User: The target is bacterial large ribosomal subunit protein bL17: MIKNTGHRKLGKTGSHRRAMLNNMATSIILHEQVETTVAKAKEVRRVVDNLVTLAKNGQNLQVKDTLKDKVAYKKLFEVLASRYEKRPGGFTRIYRAGKRPGDNAEVAIIKLVD

The starting nanobody, with both chains numbered sequentially, is: QVQLVESGGGLVQTGDSLRLSCAASGRGVSIASMGWFRQAPGKERELVAAIYAIGGEKYYADFAKGRFTISRDNAKNMLYLRMSSLKPEDTAVYYCAAYVVSVRRGKVEEDYYWGQGTQVTVSS

Predicted structure:
């Protein structure tokens, strides 16, 4: 049968999804809470938790790979790393907010913990 | 507070195009979900199109697909609806809306904001 898997669409799809998650993580750092879907909130929670951990460990280059916004970068290192110095993980909380008009996707707020 | 001001409505003929604009201001508007609703006399307000918050996913009602395009300029806090191939059944007041969700003191708070509306009238 004809080979259907020579195309690298998965890599390109992954790049677009990664950019969306990185932009959302940036917004969470800047605004400390963001509205999204429950599914996306769960995905981006891992990105934000990793960024905070990297910042706590002084891993500047790895953070710059994900976090391009200069204000978010500065806040992460100068504010959030200190805020969470004694917390080993779990830097965000997800709040469910029901379904949105149109596609009825489950909405959530993801927020930095106090 | 979020404030929304629509413009661009008017009287047009069947087959014409119009672009509606919505100027948005206030805290949280840059990360809010936004959309266009319409209401004809005696009918319930119905969703026309939406751009959801982070990610910019778009939704169109069945009657709008292929004819209407929603877009957003986050730098200018503007929401647009380009309507083409207009029909008399599209006659309605069109409202810009913003859906702002926040957490305050551990509680989810949902706020909907509406503009005053702009009349679109499509004559045969």
């Amino acid at each position: 049968m004809i080979k259907n898997t020579g195309h690298r669409k998965l890599g390109k799809t992954g790049s677009h999804r990664r950019a969306m998650l990185n932009n959302m993580a940036t917004s969470i750092i800047l605004h400390e809470q963001v509205e999204t879907t429950v599914a996306k909130a769960k995905e981006v929670r891992r990105v934000v938790d990793n960024l905070v951990t990297l910042a706590k460990n002084g891993q500047n280059l790895q953070v710059k790979d994900t976090l391009k916004d200069k204000v978010a970068y500065k806040k992460l290192f100068e504010v959030l790393a200190s805020r969470y110095e004694k917390r080993p993980g779990g830097f965000t909380r997800i709040y469910r907010a029901g379904k949105r008009p149109g596609d009825n996707a489950e909405v959530a707020i993801i927020k930095l913990v106090d | 507070q979020v404030q929304l001001v629509e413009s661009g409505g008017g009287l047009v003929q069947t087959g014409d195009s119009l672009r509606l604009s919505c100027a948005a201001s206030g805290r949280g508007v840059s990360i809010a979900s936004m959309g266009w609703f319409r209401q004809a006399p005696g009918k319930e307000r119905e969703l026309v199109a939406a751009i959801y918050a982070i990610g910019g996913e778009k939704y169109y009602a069945d009657f709008a697909k292929g004819r209407f395009t929603i877009s957003r300029d986050n730098a200018k806090n503007m929401l647009y609806l380009r309507m083409s191939s207009l029909k008399p059944e599209d006659t309605a007041v069109y409202y810009c809306a913003a859906y702002v969700v926040s957490v305050r003191r551990g509680k989810v708070e949902e706020d909907y904001y509406w503009g005053q509306g702009t009349q679109v009238t499509v004559s045969s």

Expert: All structures and binding outcomes here come from computation, not measurement.

User: What's the likely effect of I31Q/Y52N/V103S in the binder?

Expert: Likely a loss in binding. Binder I31 rests against target H31, Y52 hydrogen-bonds to the backbone of target P101 and D103, and V103 meets target Y95, I109 and K111. The variant has no reliable pose. Polar replacements may weaken the packing, but no single mutation can be blamed. The starting design remains the parent sequence.

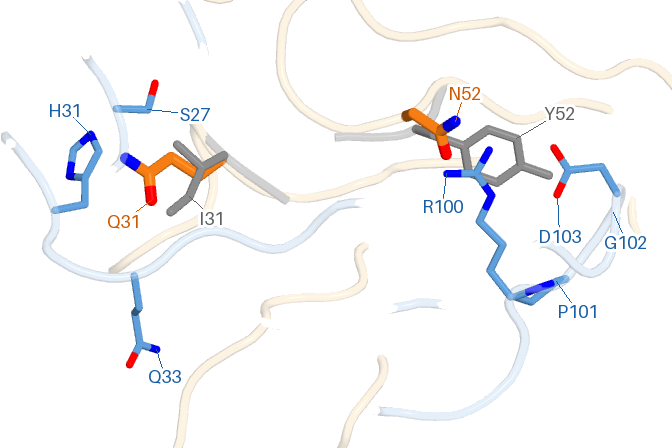
Y52N and I31Q, overlaid on the parent pose near target H31 and R100 to D103, with old side chains gray, new ones orange and target residues blue. Each close-up shows one of several predicted models, with close polar atoms joined by dashes; the text goes by what most predictions agree on, which may be fewer bonds.

User: Does Y99R disrupt association with the target?

Expert: No, predicted association improves. In CDR3, Y99 simply lies against target E35, whereas the positively charged R99 forms a salt bridge with it and touches target P101. That pairing probably outweighs the lost hydrogen bond from binder S33 to E35. Y99R is carried forward.

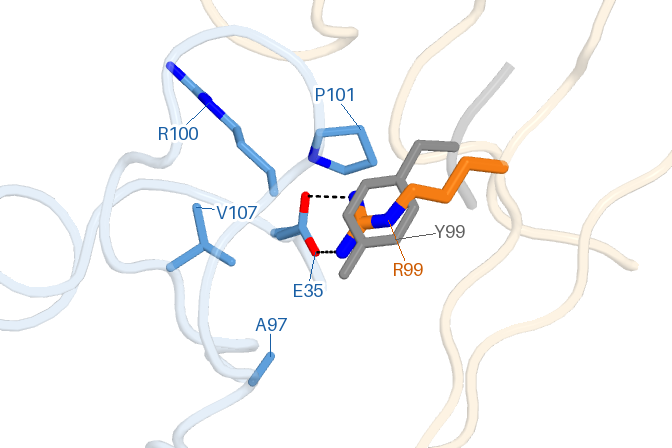
Y99R beside target E35, R100 and P101.

User: After G28T/M34L/E110I, does binding go down?

Expert: No, it is predicted to go up. Binder positions 28 and 34 make no lasting target contact before or after, while I110, unlike E110, grazes target A97. Binder Y52 also gains a hydrogen bond to target D103. These small changes don't reveal which mutation helps. All three join the parent sequence.

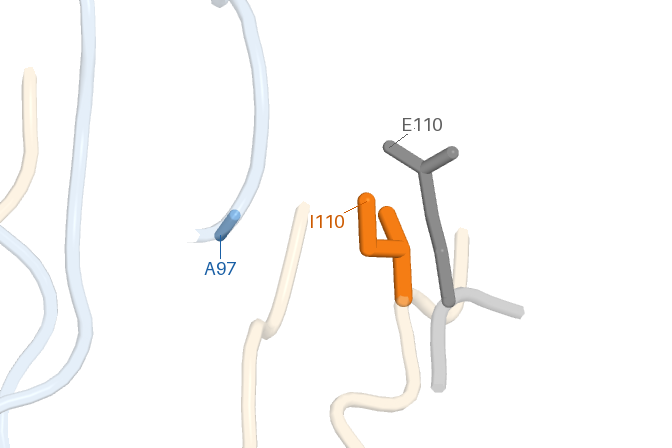
E110I beside target A97.

User: Would swapping the parent sequence for the S30R/K58T/S102N/D111N variant improve binding?

Expert: Yes, an improvement is predicted, and all four are kept. In CDR1, S30 hydrogen-bonds to target H31; the longer R30 bonds to its backbone and also reaches target Q33. Binder position 102 still only brushes the target, and 58 and 111 make no steady contact. Binder V29 and A32 gain packing and R99 bonds to the backbone of target A97, though some contacts with target H31 and P101 go. The benefit may lie in this wider rearrangement.

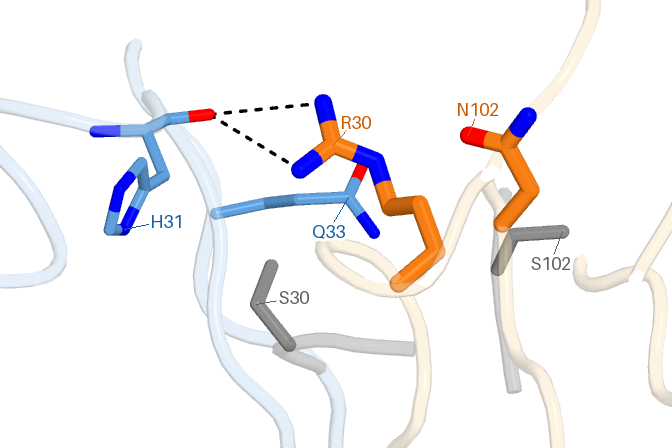
S30R and S102N near target H31 and Q33, with the old binder overlaid on the new pose.

User: What's the likely effect of Y59L/R99Q/G106S?

Expert: Likely a large loss in binding, so the parent sequence stays. Binder Y59 covers target G102 and D103, R99 pairs with target E35, and G106 skims target Y95. The variant cannot be placed with confidence. Neutral glutamine cannot keep the salt bridge, a plausible cause that this combination doesn't isolate.

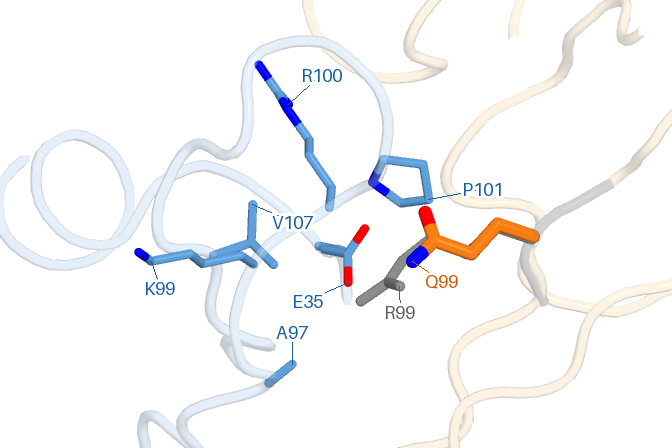
R99Q overlaid on the parent pose, near target E35, A97 and R100.

User: Does Y52V/I54T/I110M disrupt association?

Expert: Yes, severe disruption is predicted, and the variant is dropped. Binder Y52 grips the target's R100 to D103 loop, I54 meets target M24 and V34, and I110 sits against target A97. No dependable pose emerges, but valine lacks tyrosine's ring and hydroxyl, so a weaker hold on the loop may contribute.

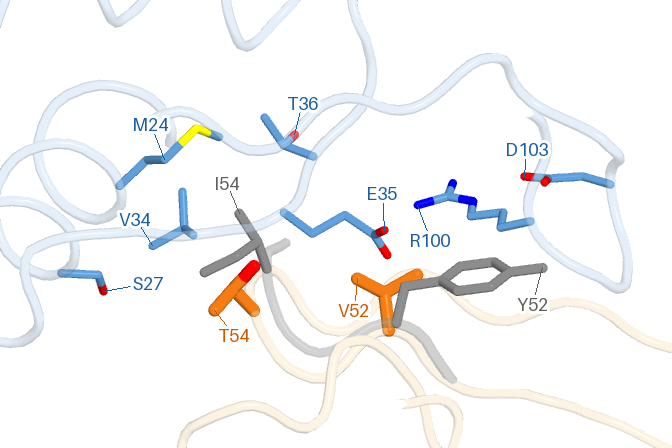
Y52V and I54T overlaid on the parent pose, near target M24, V34, R100 and D103.

User: Does binding fall with I54K/I110F/Y112L?

Expert: Yes, predicted binding falls sharply. K54 keeps target V34 but loses M24, F110 leaves target A97, and L112 gives up tyrosine's contact with target P101. Binder R99 also loses its backbone hydrogen bond. The damage may add up across these sites, and the parent sequence stands.

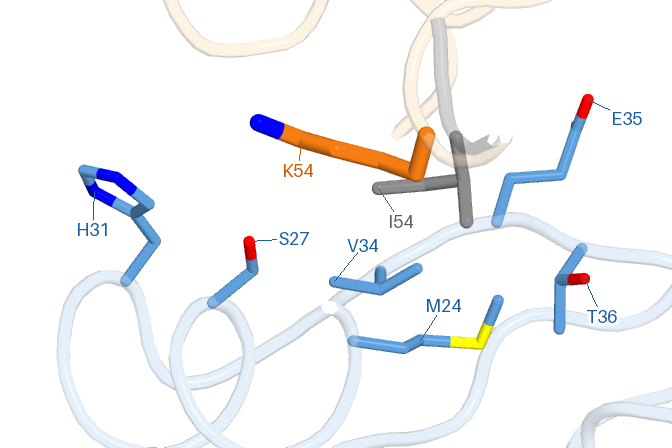
I54K near target M24, S27 and V34.

User: Would switching to I54P/R99N/V103E/Y112N improve binding?

Expert: No, a major setback is predicted. P54 leaves target M24 and V34, N99 trades the salt bridge to target E35 for contact with P101, and N112 disengages. The pose shifts, and binder V29 and R30 lose their contacts. E103 gains a salt bridge to target K111, apparently too little to compensate. Nothing is kept.

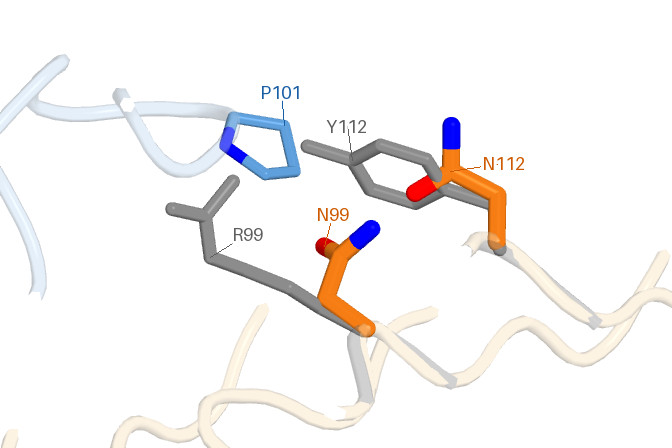
R99N and Y112N near target P101, with the old binder overlaid on the new pose.

User: What's the likely effect of I54Q?

Expert: Likely no real change in predicted binding, so I54 stays. Glutamine retains target V34 but loses M24, while binder A53 gains contact with target E35 and CDR1 rearranges around target H31. Position 54 apparently tolerates a polar side chain, so losing M24 probably doesn't by itself explain the earlier setbacks.

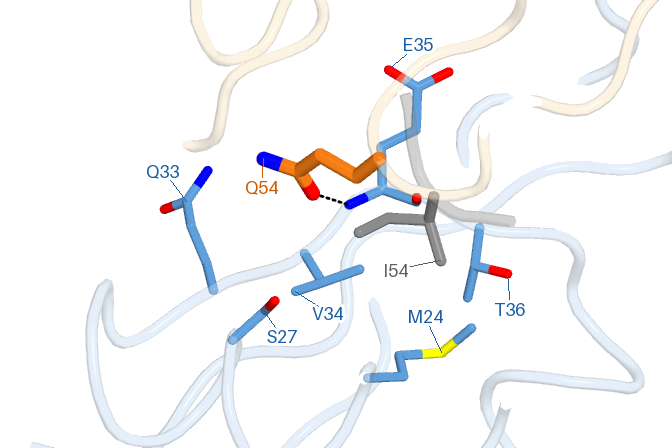
I54Q near target M24, V34 and E35.

User: Does R30G/A32S/I54F/N102G disrupt association?

Expert: Yes, modelled association weakens, and the variant is set aside. G30 loses arginine's hold on target H31 and Q33, although S32 adds a hydrogen bond to target E35 and F54 keeps target M24 and V34. G102 only grazes target I109. Binder V29, V108 and Y112 also lose packing, so the cost may be shared.

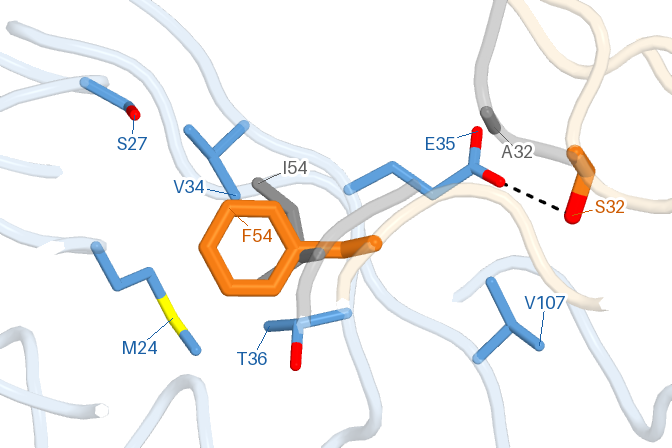
I54F and A32S near target M24, V34 and E35.

User: With N102G alone, does binding go down?

Expert: No, it is predicted to stay level, and N102 remains. Either residue makes only glancing contact with target Q33 and I109. This suggests that the previous loss involves the other mutations.

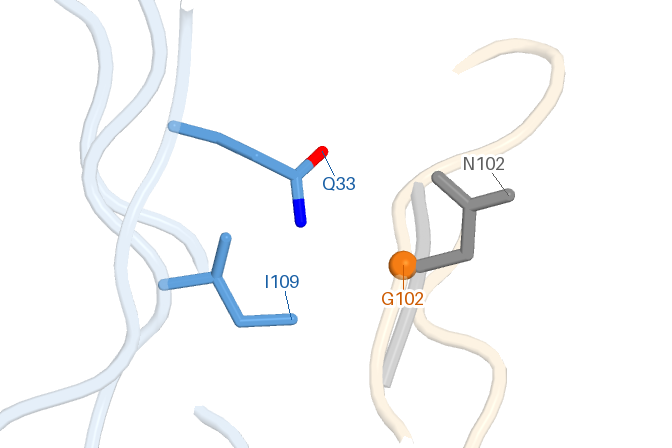
N102G beside target Q33 and I109.

User: Would R99H improve on the parent sequence?

Expert: No, it is a large predicted setback. Arginine's salt bridge to target E35 and hydrogen bond to the A97 backbone disappear, leaving histidine just brushing target V107. Shorter and mostly neutral, histidine probably lacks the reach and charge this site favors. R99 is retained.

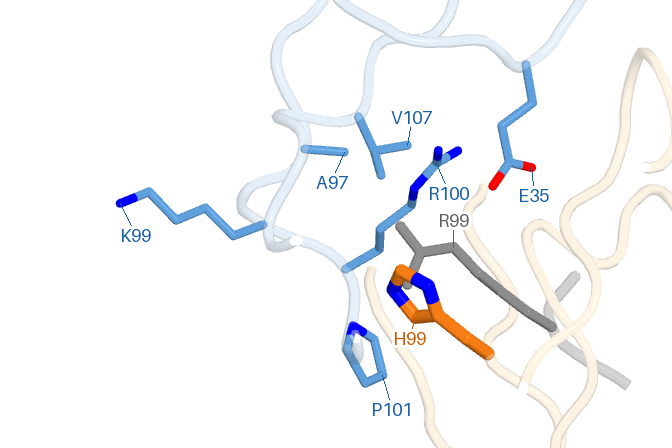
R99H among target E35, A97 and V107.

User: What's the likely effect of V101A?

Expert: Likely a gain in binding, and it enters the parent sequence. Alanine keeps valine's contacts with target E35 and I109, and neighboring binder N102 now hydrogen-bonds to target Q33. The smaller side chain may let CDR3 settle more favorably, even though binder V108 and I110 lose some packing and E57 nears the like-charged target D103.

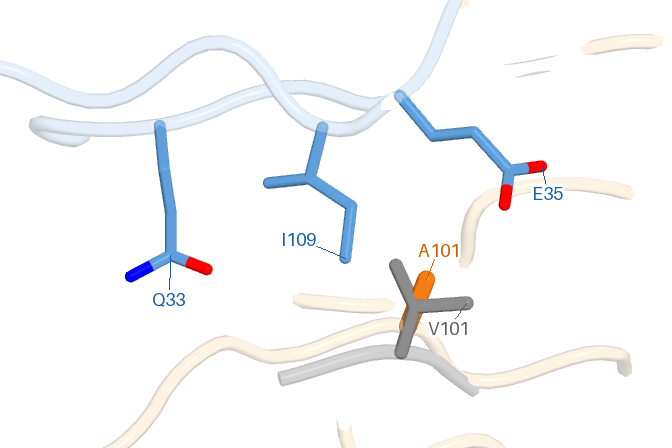
V101A beside target Q33, E35 and I109.

User: Does V29I/Y59H/Y112F disrupt association?

Expert: Yes, strongly, according to the prediction. H59 and F112 preserve the tyrosines' contacts with the target's P101 to D103 stretch, but I29 loses target H31, and binder R30 and A32 lose contacts too. A disturbed CDR1 may be responsible, though the mutations aren't separated. None is carried forward.

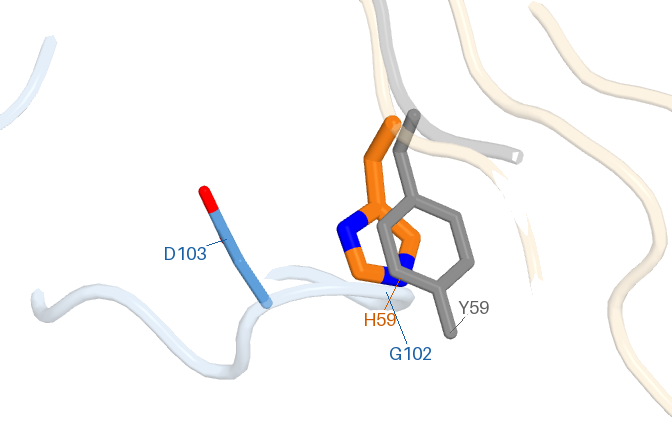
Y59H beside target G102 and D103.

User: After R99F, does binding drop?

Expert: Yes, computed binding drops steeply, so R99 stays. Phenylalanine lies against target P101, as binder F37 and L47 now do, but it forms neither the salt bridge to target E35 nor the hydrogen bond to A97. CDR1 contacts are lost too. Added nonpolar packing seems a poor substitute for arginine's polar interactions.

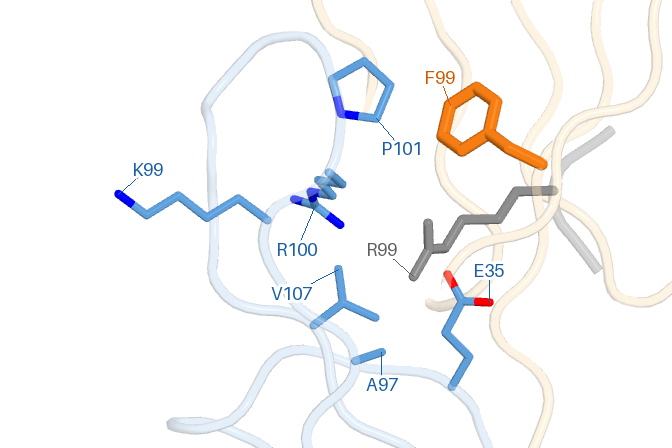
R99F among target E35, A97 and P101.

User: Would moving to R30I/A101V/N102R improve binding?

Expert: No, a setback is predicted. I30 touches target H31 without arginine's hydrogen bond, and R102 loses asparagine's bond to target Q33. V101 still meets target E35 and I109 but reverses a favorable mutation. Each may contribute, and the parent sequence is unchanged.

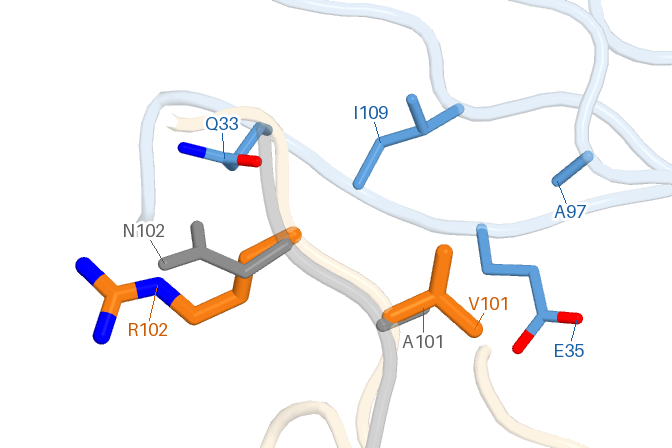
A101V and N102R near target Q33, E35 and I109.

User: Which design is best overall?

Expert: The one carrying G28T/S30R/M34L/K58T/Y99R/V101A/S102N/E110I/D111N. Its interface is confidently modelled, and it is predicted to bind far better than the start: QVQLVESGGGLVQTGDSLRLSCAASGRTVRIASLGWFRQAPGKERELVAAIYAIGGETYYADFAKGRFTISRDNAKNMLYLRMSSLKPEDTAVYYCAARVANVRRGKVEINYYWGQGTQVTVSS

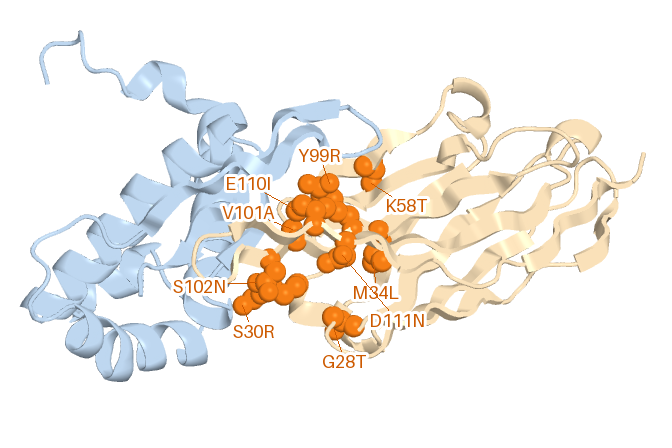
The final complex, with the target pale blue, the binder pale orange and side chains that differ from the start as orange spheres.

User: What does this target want from a binder?

Expert: The predictions most clearly favor arginine at binder position 99, reaching target E35 and the A97 backbone, and a small alanine at 101 against target E35 and I109. Single mutations support both.

Contacts and combined mutations suggest the rest. Binder tyrosines 52, 59 and 112 hold the target's R100 to D103 loop, with binder E57 pairing with R100. Nonpolar V103 and V108 in the binder cover the target strands around Y95, while binder V29 and R30 engage target H31 and Q33. Binder position 54 tolerates glutamine, and 102 tolerates glycine, at least alongside V101.

The predictions disfavor replacing binder R99, even with an aromatic residue, and combinations that shrink Y52 or strip R30 of its hydrogen bond.